Designing a helical minibinder against a Solanoideae peptidase A2 domain

This site posed the problem of covering greasy side chains and exposed polar groups with one small protein. The target, a peptidase A2 domain-containing protein from Solanoideae, presented a hydrophobic patch beside a strand and an acidic loop. All structures and changes in binding described here came from computation, not from measurement.

Target sequence: MVDFPREVDTPHVQLDIYSSKWDKSVQVIALMDTGAASTILNAAVIPDDKWISHFQNSSTPSKEILTTKLITKHPFVIKFFPGLQFRTKLLGSAVPGRDLIIGFDIYTKLMDRLERE

Starting binder: DSSEEEKAEKLIDRAFKLFDRMEKRASKKPEARYKELERFTDAMDSVAKALEELGMPELLRKFISRGMKKFIKLIKKIFFSQ

A model of the two together, with the target as the first chain:
Amino acid sequence: MVDFPREVDTPHVQLDIYSSKWDKSVQVIALMDTGAASTILNAAVIPDDKWISHFQNSSTPSKEILTTKLITKHPFVIKFFPGLQFRTKLLGSAVPGRDLIIGFDIYTKLMDRLERE
Amino acid sequence: DSSEEEKAEKLIDRAFKLFDRMEKRASKKPEARYKELERFTDAMDSVAKALEELGMPELLRKFISRGMKKFIKLIKKIFFSQ
Repeated sequence: MVDFPREVDTPHVQLDIYSSKWDKSVQVIALMDTGAASTILNAAVIPDDKWISHFQNSSTPSKEILTTKLITKHPFVIKFFPGLQFRTKLLGSAVPGRDLIIGFDIYTKLMDRLERE
Repeated sequence: DSSEEEKAEKLIDRAFKLFDRMEKRASKKPEARYKELERFTDAMDSVAKALEELGMPELLRKFISRGMKKFIKLIKKIFFSQ
């Protein structure tokens, strides 16, 4: 019997995030979402002292506006594996049931990296 | 040492055969996409560690470059595959 469709069929990856190479990385499951304009980290994944207030509106696939209220104080590294990582500040929001949503901003960086090769 | 180089080359060959199968499965079976992505990243980490332990820095660098390109192409297929 084939269970279909399921939430486990949604594209996602396991990756590491960290603020510096000296900090412990946090392993997260990232949902890859082509409809999200911005990458969003669940606020619960990292300590509260890593966040500052920052209001930002982002477009969604449904054309609704998503407002996030947090951004990381410092850039975090999003590491897929050795040789493929990006350093950027991350928007923060409550995203129940998810650690990280990778949006179009990171997808664009991936495509730029591929074209430079 | 040619024995270590031979081990590294075989490991890399097996890795890319695996990656080709992963790409093929992800193209044919939408339900497999995230599982193949997870397997891909795990394999990149494992093979990179093994090449490092074998002391093959040039082969490691080439493996990472090839593997990265394959991964990003797979991401592209998954996001823009209708």

Each step was compared with the baseline, the best design up to that point. Mutations always refer to the binder.

The first step was Tyr34Trp, in helix 2, where the tyrosine lay along target residues Val8 to His12. The predicted call: no real difference. Tryptophan touched only Pro11 and His12 of that stretch, so its larger ring apparently added nothing, and tyrosine stayed.

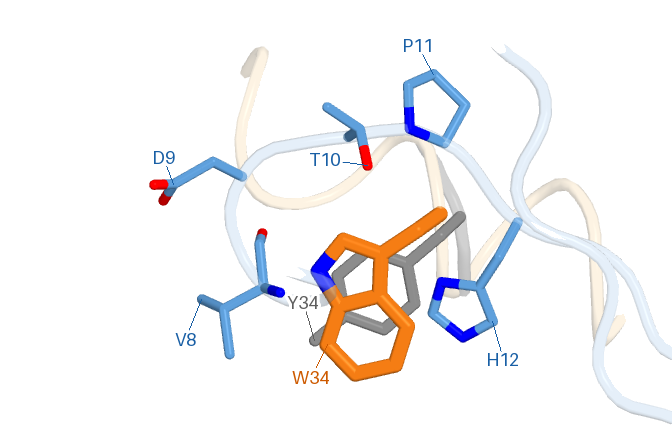
Tyr34Trp beside target Val8 to His12, with the old side chain gray, the new one orange and target residues blue. Each close-up shows one of several predicted models, with close polar atoms joined by dashes; the text counts only contacts that most of the models share.

Pro30Val changed a loop residue with no steady target contact. It was predicted to yield a looser binder and was dropped. Valine only grazed target Asp9, so the contacts offered little explanation; proline may have helped shape the loop.

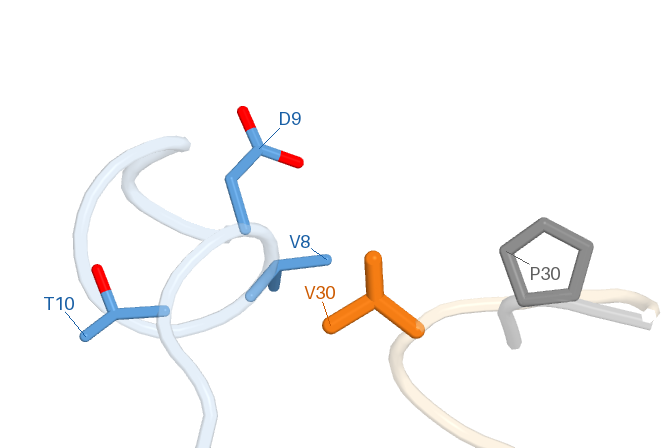
Pro30Val near target Val8, Asp9 and Thr10, with the old binder laid onto the new pose.

Glu31Gly + Ile72Leu altered a loop residue that brushed target Asp9 and a helix 3 residue resting on target Leu84, Leu110, Arg113 and Leu114. The pair was predicted to benefit binding and became the baseline. Both positions kept their partners, while binder Ile75 gained target Met111 and binder Tyr34 lost target Val8. Removing an acid near Asp9 may have helped, but neither mutation was tested alone here.

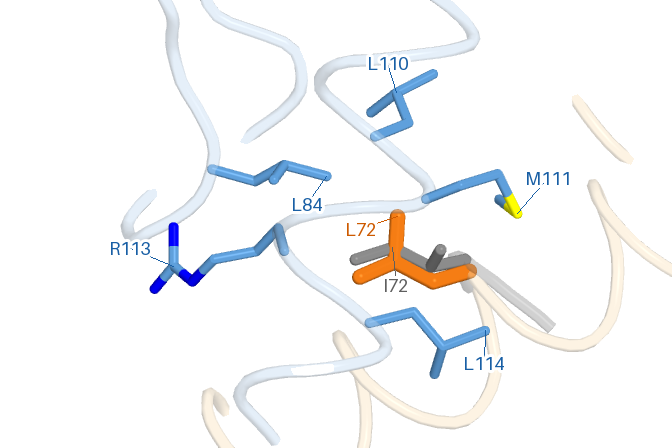
Ile72Leu among target Leu84, Leu110, Met111, Arg113 and Leu114.

Next came Thr41Arg + Met68Thr + Phe79Ile. On the target, the threonine had touched Val13 and Phe81 and hydrogen-bonded to the Gln14 backbone; the methionine had met Phe81, Leu84, Arg113 and Glu117; and the phenylalanine had covered Pro11, Met32, Thr34 and Tyr107. The modelled interface was plausibly more stable afterward, and all three were carried forward. Arg41 hydrogen-bonded to the backbones of target Gln14 and Phe80 and formed a salt bridge with target Asp16. Thr68 kept only target Phe81 and Leu84, and Ile79 only target Thr34 and Tyr107. Arginine's reach was an appealing explanation, though the credit could not be divided.

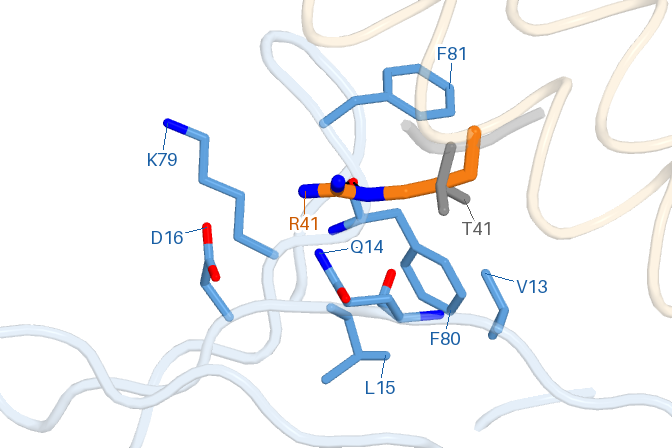
Thr41Arg with target Val13 to Asp16 and Lys79 to Phe81.

Tyr34Trp was then tried on this baseline, where the tyrosine touched only target Pro11. The computed call: better, and it was kept. Tryptophan packed against target Asp9, Thr10, Pro11 and Met32, and binder residues 33 to 35 made backbone hydrogen bonds to Asp9. The earlier shrinking of binder residue 79, which had covered Pro11 and Met32, may have made room for the indole. The same mutation had been neutral before, so its value evidently depended on its surroundings.

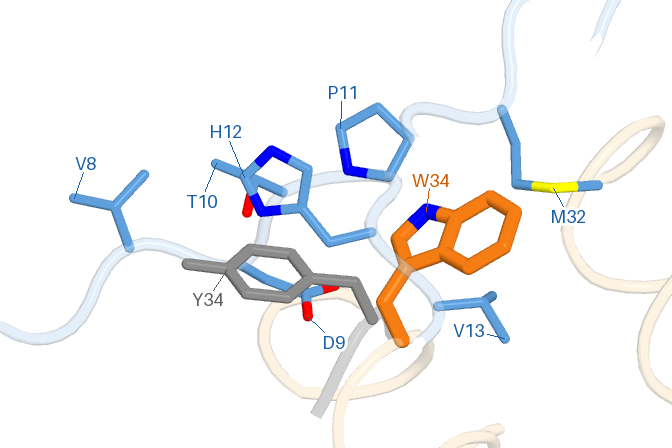
Tyr34Trp with target Val8 to Val13 and Met32.

Arg41Ala removed the side chain that bonded to the backbones of target Gln14 and Phe80. The model gave a far looser binder, and arginine stayed. Alanine barely reached target Val13 and Phe81, and binder Trp34 and Lys35 lost their bonds to target Asp9. Arginine probably anchored this part of helix 2 by linking two separate stretches of the target.

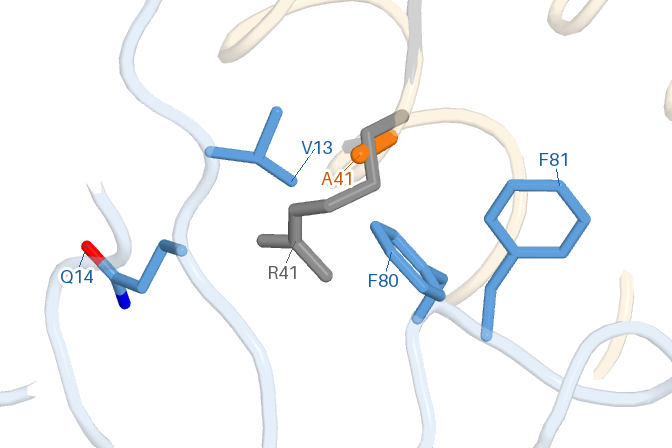
Arg41Ala with target Val13, Gln14, Phe80 and Phe81.

Phe71His + Lys73Arg + Ile79Ala changed three helix 3 residues, which had respectively contacted target Phe80, Phe81 and Leu84; target Leu114; and target Thr34 and Tyr107. The set was predicted to be highly detrimental and was discarded. No reliable pose emerged. Lost hydrophobic packing at binder positions 71 and 79 was a plausible cause, though none of the mutations was isolated.

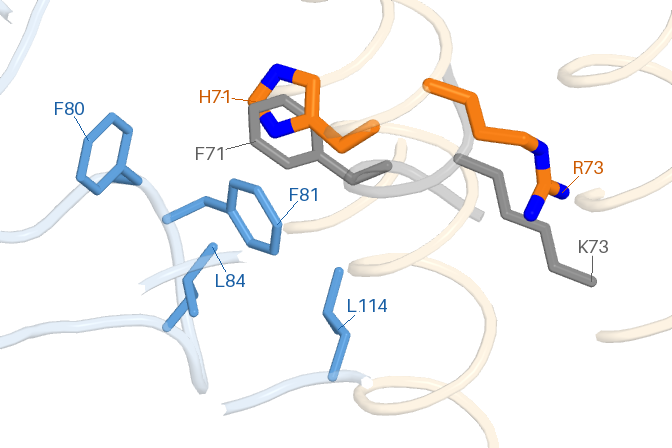
Phe71His and Lys73Arg with target Phe80, Phe81, Leu84 and Leu114.

Leu72Ile restored the original residue against target Leu84, Leu110, Arg113 and Leu114. The computed interface was plausibly as stable as before, so leucine remained. Isoleucine met the same partners, suggesting that the pocket accepted either isomer and hinting that Glu31Gly had driven the earlier paired gain.

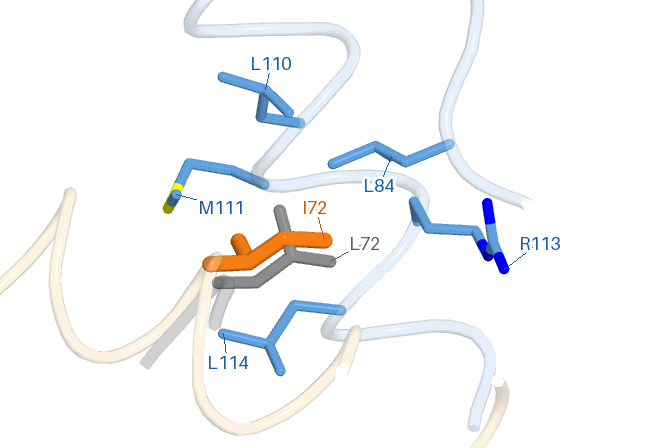
Leu72Ile among target Leu84, Leu110, Met111, Arg113 and Leu114.

Asp45Ile + Thr68Trp replaced an aspartate lying on target Pro82 and a threonine lying on target Phe81 and Leu84. The predicted call: far worse, and both were dropped. The complex could not be placed with confidence. Tryptophan may have been too bulky where methionine and threonine had fitted, but the isoleucine could also have been responsible.

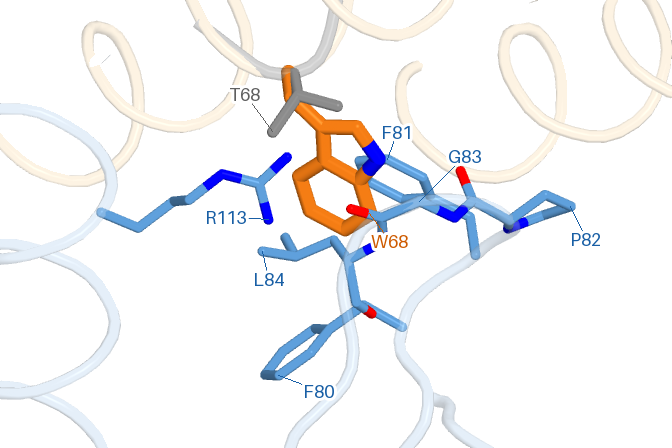
Thr68Trp near target Phe80 to Leu84 and Arg113, with the variant laid onto the earlier design's pose.

Lys69Tyr, applied to a helix 3 lysine that touched target Glu117, was expected to yield a looser binder and was not kept. Tyrosine retained that contact and added target Leu114. The extra packing probably did not repay the loss of a positive charge beside the glutamate.

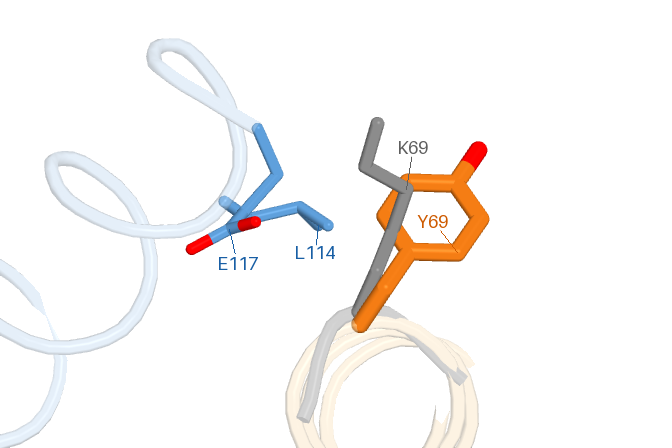
Lys69Tyr with target Leu114 and Glu117.

Met44Pro changed a helix 2 residue packed against target Phe81. It was predicted to harm binding severely and was rejected. Proline touched target Phe81 and Pro82, but the binder shifted. Despite new salt bridges to target Asp16 and Lys79, binder Arg33 and Trp34 lost their bonds to target Asp9. Proline lacks a backbone NH and likely distorted the helix.

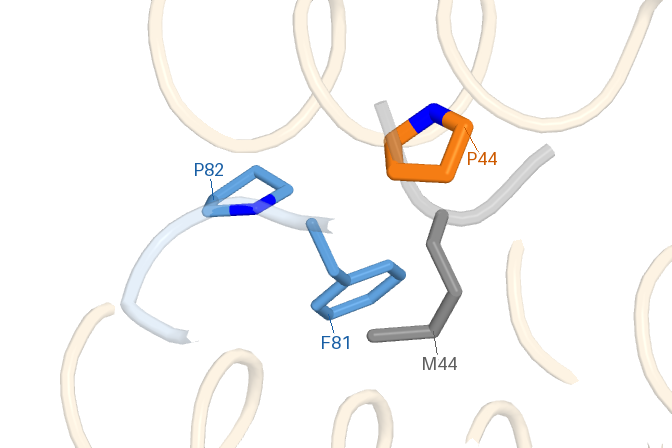
Met44Pro with target Phe81 and Pro82.

Arg33Asn + Phe71Val + Leu72Val involved an arginine with a backbone bond to target Asp9 and the two residues covering the patch around target Leu84. The modelled interface was plausibly far less stable, and the baseline stood. Asn33 made no steady contact, Val71 kept only target Phe81, and Val72 only target Leu84 and Leu114. The valines were probably too short to fill the patch, although binder Trp34 also lost its hold on target Asp9 and Thr10.

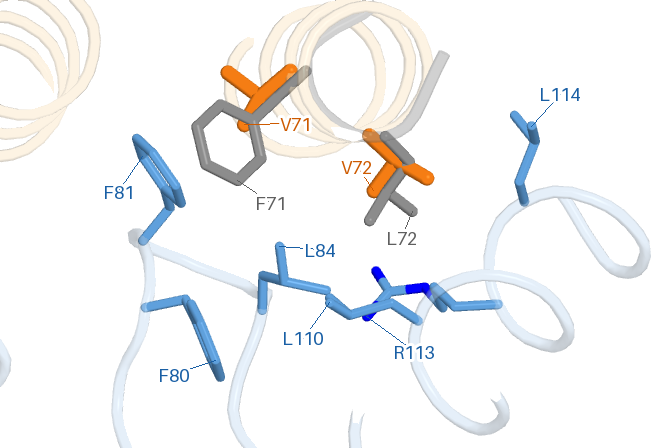
Leu72Val and Phe71Val with target Phe80, Phe81, Leu84, Leu110, Arg113 and Leu114.

Leu72Lys put a charge where leucine had met target Leu84, Leu110, Arg113 and Leu114. The computed call: far worse, so leucine stayed. Lysine touched only target Met111 and Leu114, and binder Arg33 and Trp34 lost their bonds to target Asp9. A greasy pocket bordered by arginine would likely be hostile to an ammonium group.

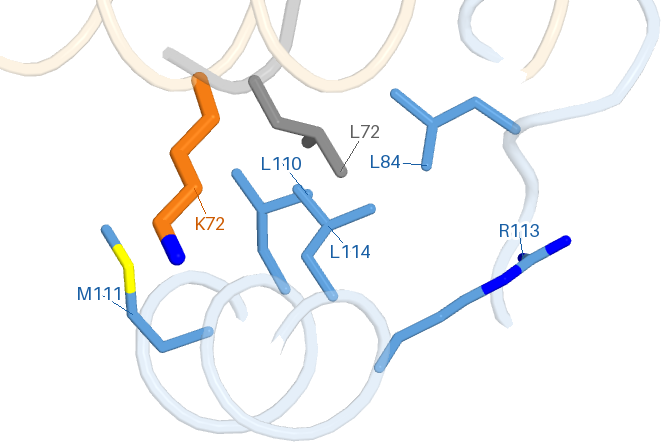
Leu72Lys among target Leu84, Leu110, Met111, Arg113 and Leu114.

Pro30Leu + Lys35Leu + Phe71Gln replaced a proline grazing target Asp9, a lysine that bonded to Asp9 and formed a salt bridge with target Glu7, and the ring on target Phe80, Phe81 and Leu84. The prediction was a much looser binder, and the set was dropped. No dependable pose was found. Every replacement of binder Phe71 had fared badly, suggesting that the ring mattered, but each had come with other mutations.

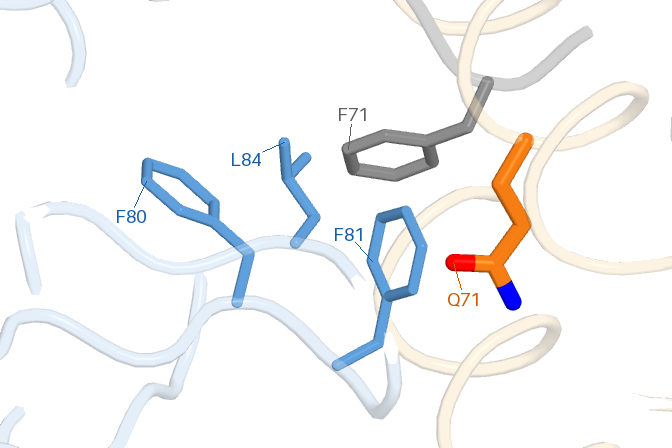
Phe71Gln with target Phe80, Phe81 and Leu84.

Lys69Met changed the residue beside target Glu117 again. It was predicted to be detrimental to binding and was set aside. Like tyrosine, methionine added target Leu114, while binder Arg33 and Trp34 lost their bonds to target Asp9. Both neutral replacements pointed to a role for the charge, even though the baseline model showed no salt bridge there.

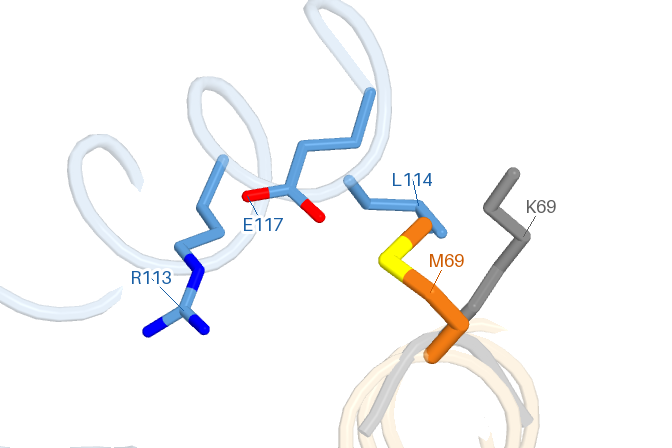
Lys69Met with target Arg113, Leu114 and Glu117.

Glu38Asn shortened a helix 2 residue that only skimmed target His12 and Gln14. The computed interface was plausibly more stable, and the mutation was kept. Asparagine hydrogen-bonded to the backbones of both residues. Its amide can donate as well as accept, which probably suited the strand edge better than a carboxylate.

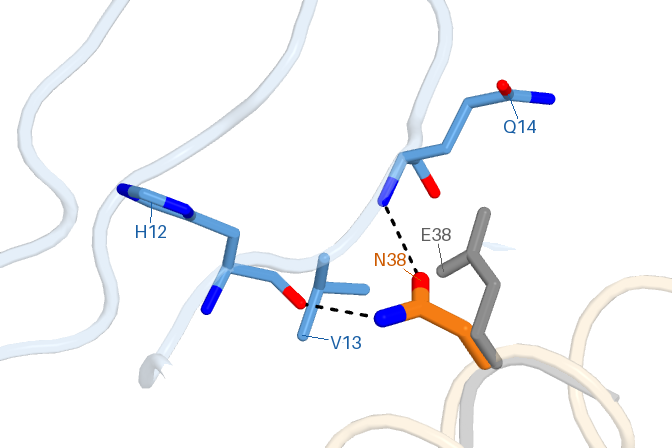
Glu38Asn with target His12, Val13 and Gln14.

The best design overall carried Glu31Gly + Tyr34Trp + Glu38Asn + Thr41Arg + Met68Thr + Ile72Leu + Phe79Ile. It was predicted to bind far better than the start, with a confidently modelled interface.

Final binder: DSSEEEKAEKLIDRAFKLFDRMEKRASKKPGARWKELNRFRDAMDSVAKALEELGMPELLRKFISRGTKKFLKLIKKIIFSQ

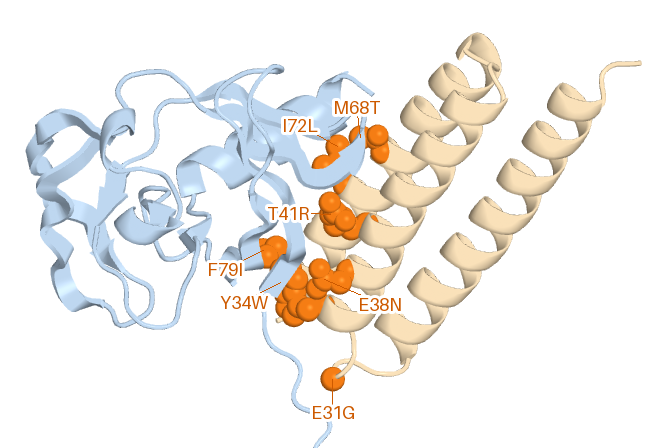
The final complex, with the target pale blue, the binder pale orange and side chains that differ from the start as orange spheres.

On helix 2, the predictions favored polar side chains able to bond to the target's backbone: asparagine at binder position 38 for target His12 and Gln14, and arginine at 41 for target Gln14 and Phe80. Tryptophan at 34 was favored against target Asp9 to Pro11 and Met32, but only on the baseline that already held Arg41, Thr68 and Ile79.

On helix 3, they favored leucine or isoleucine at 72 for the pocket around target Leu84 and Leu110, lysine at 69 beside target Glu117 and, less certainly, phenylalanine at 71 against target Phe80 and Phe81. They disfavored proline at 44, alanine at 41, lysine at 72, neutral replacements at 69 and valine in place of Pro30. Combinations that shrank the hydrophobic core of the interface, made it polar or put tryptophan at 68 were also predicted to bind poorly.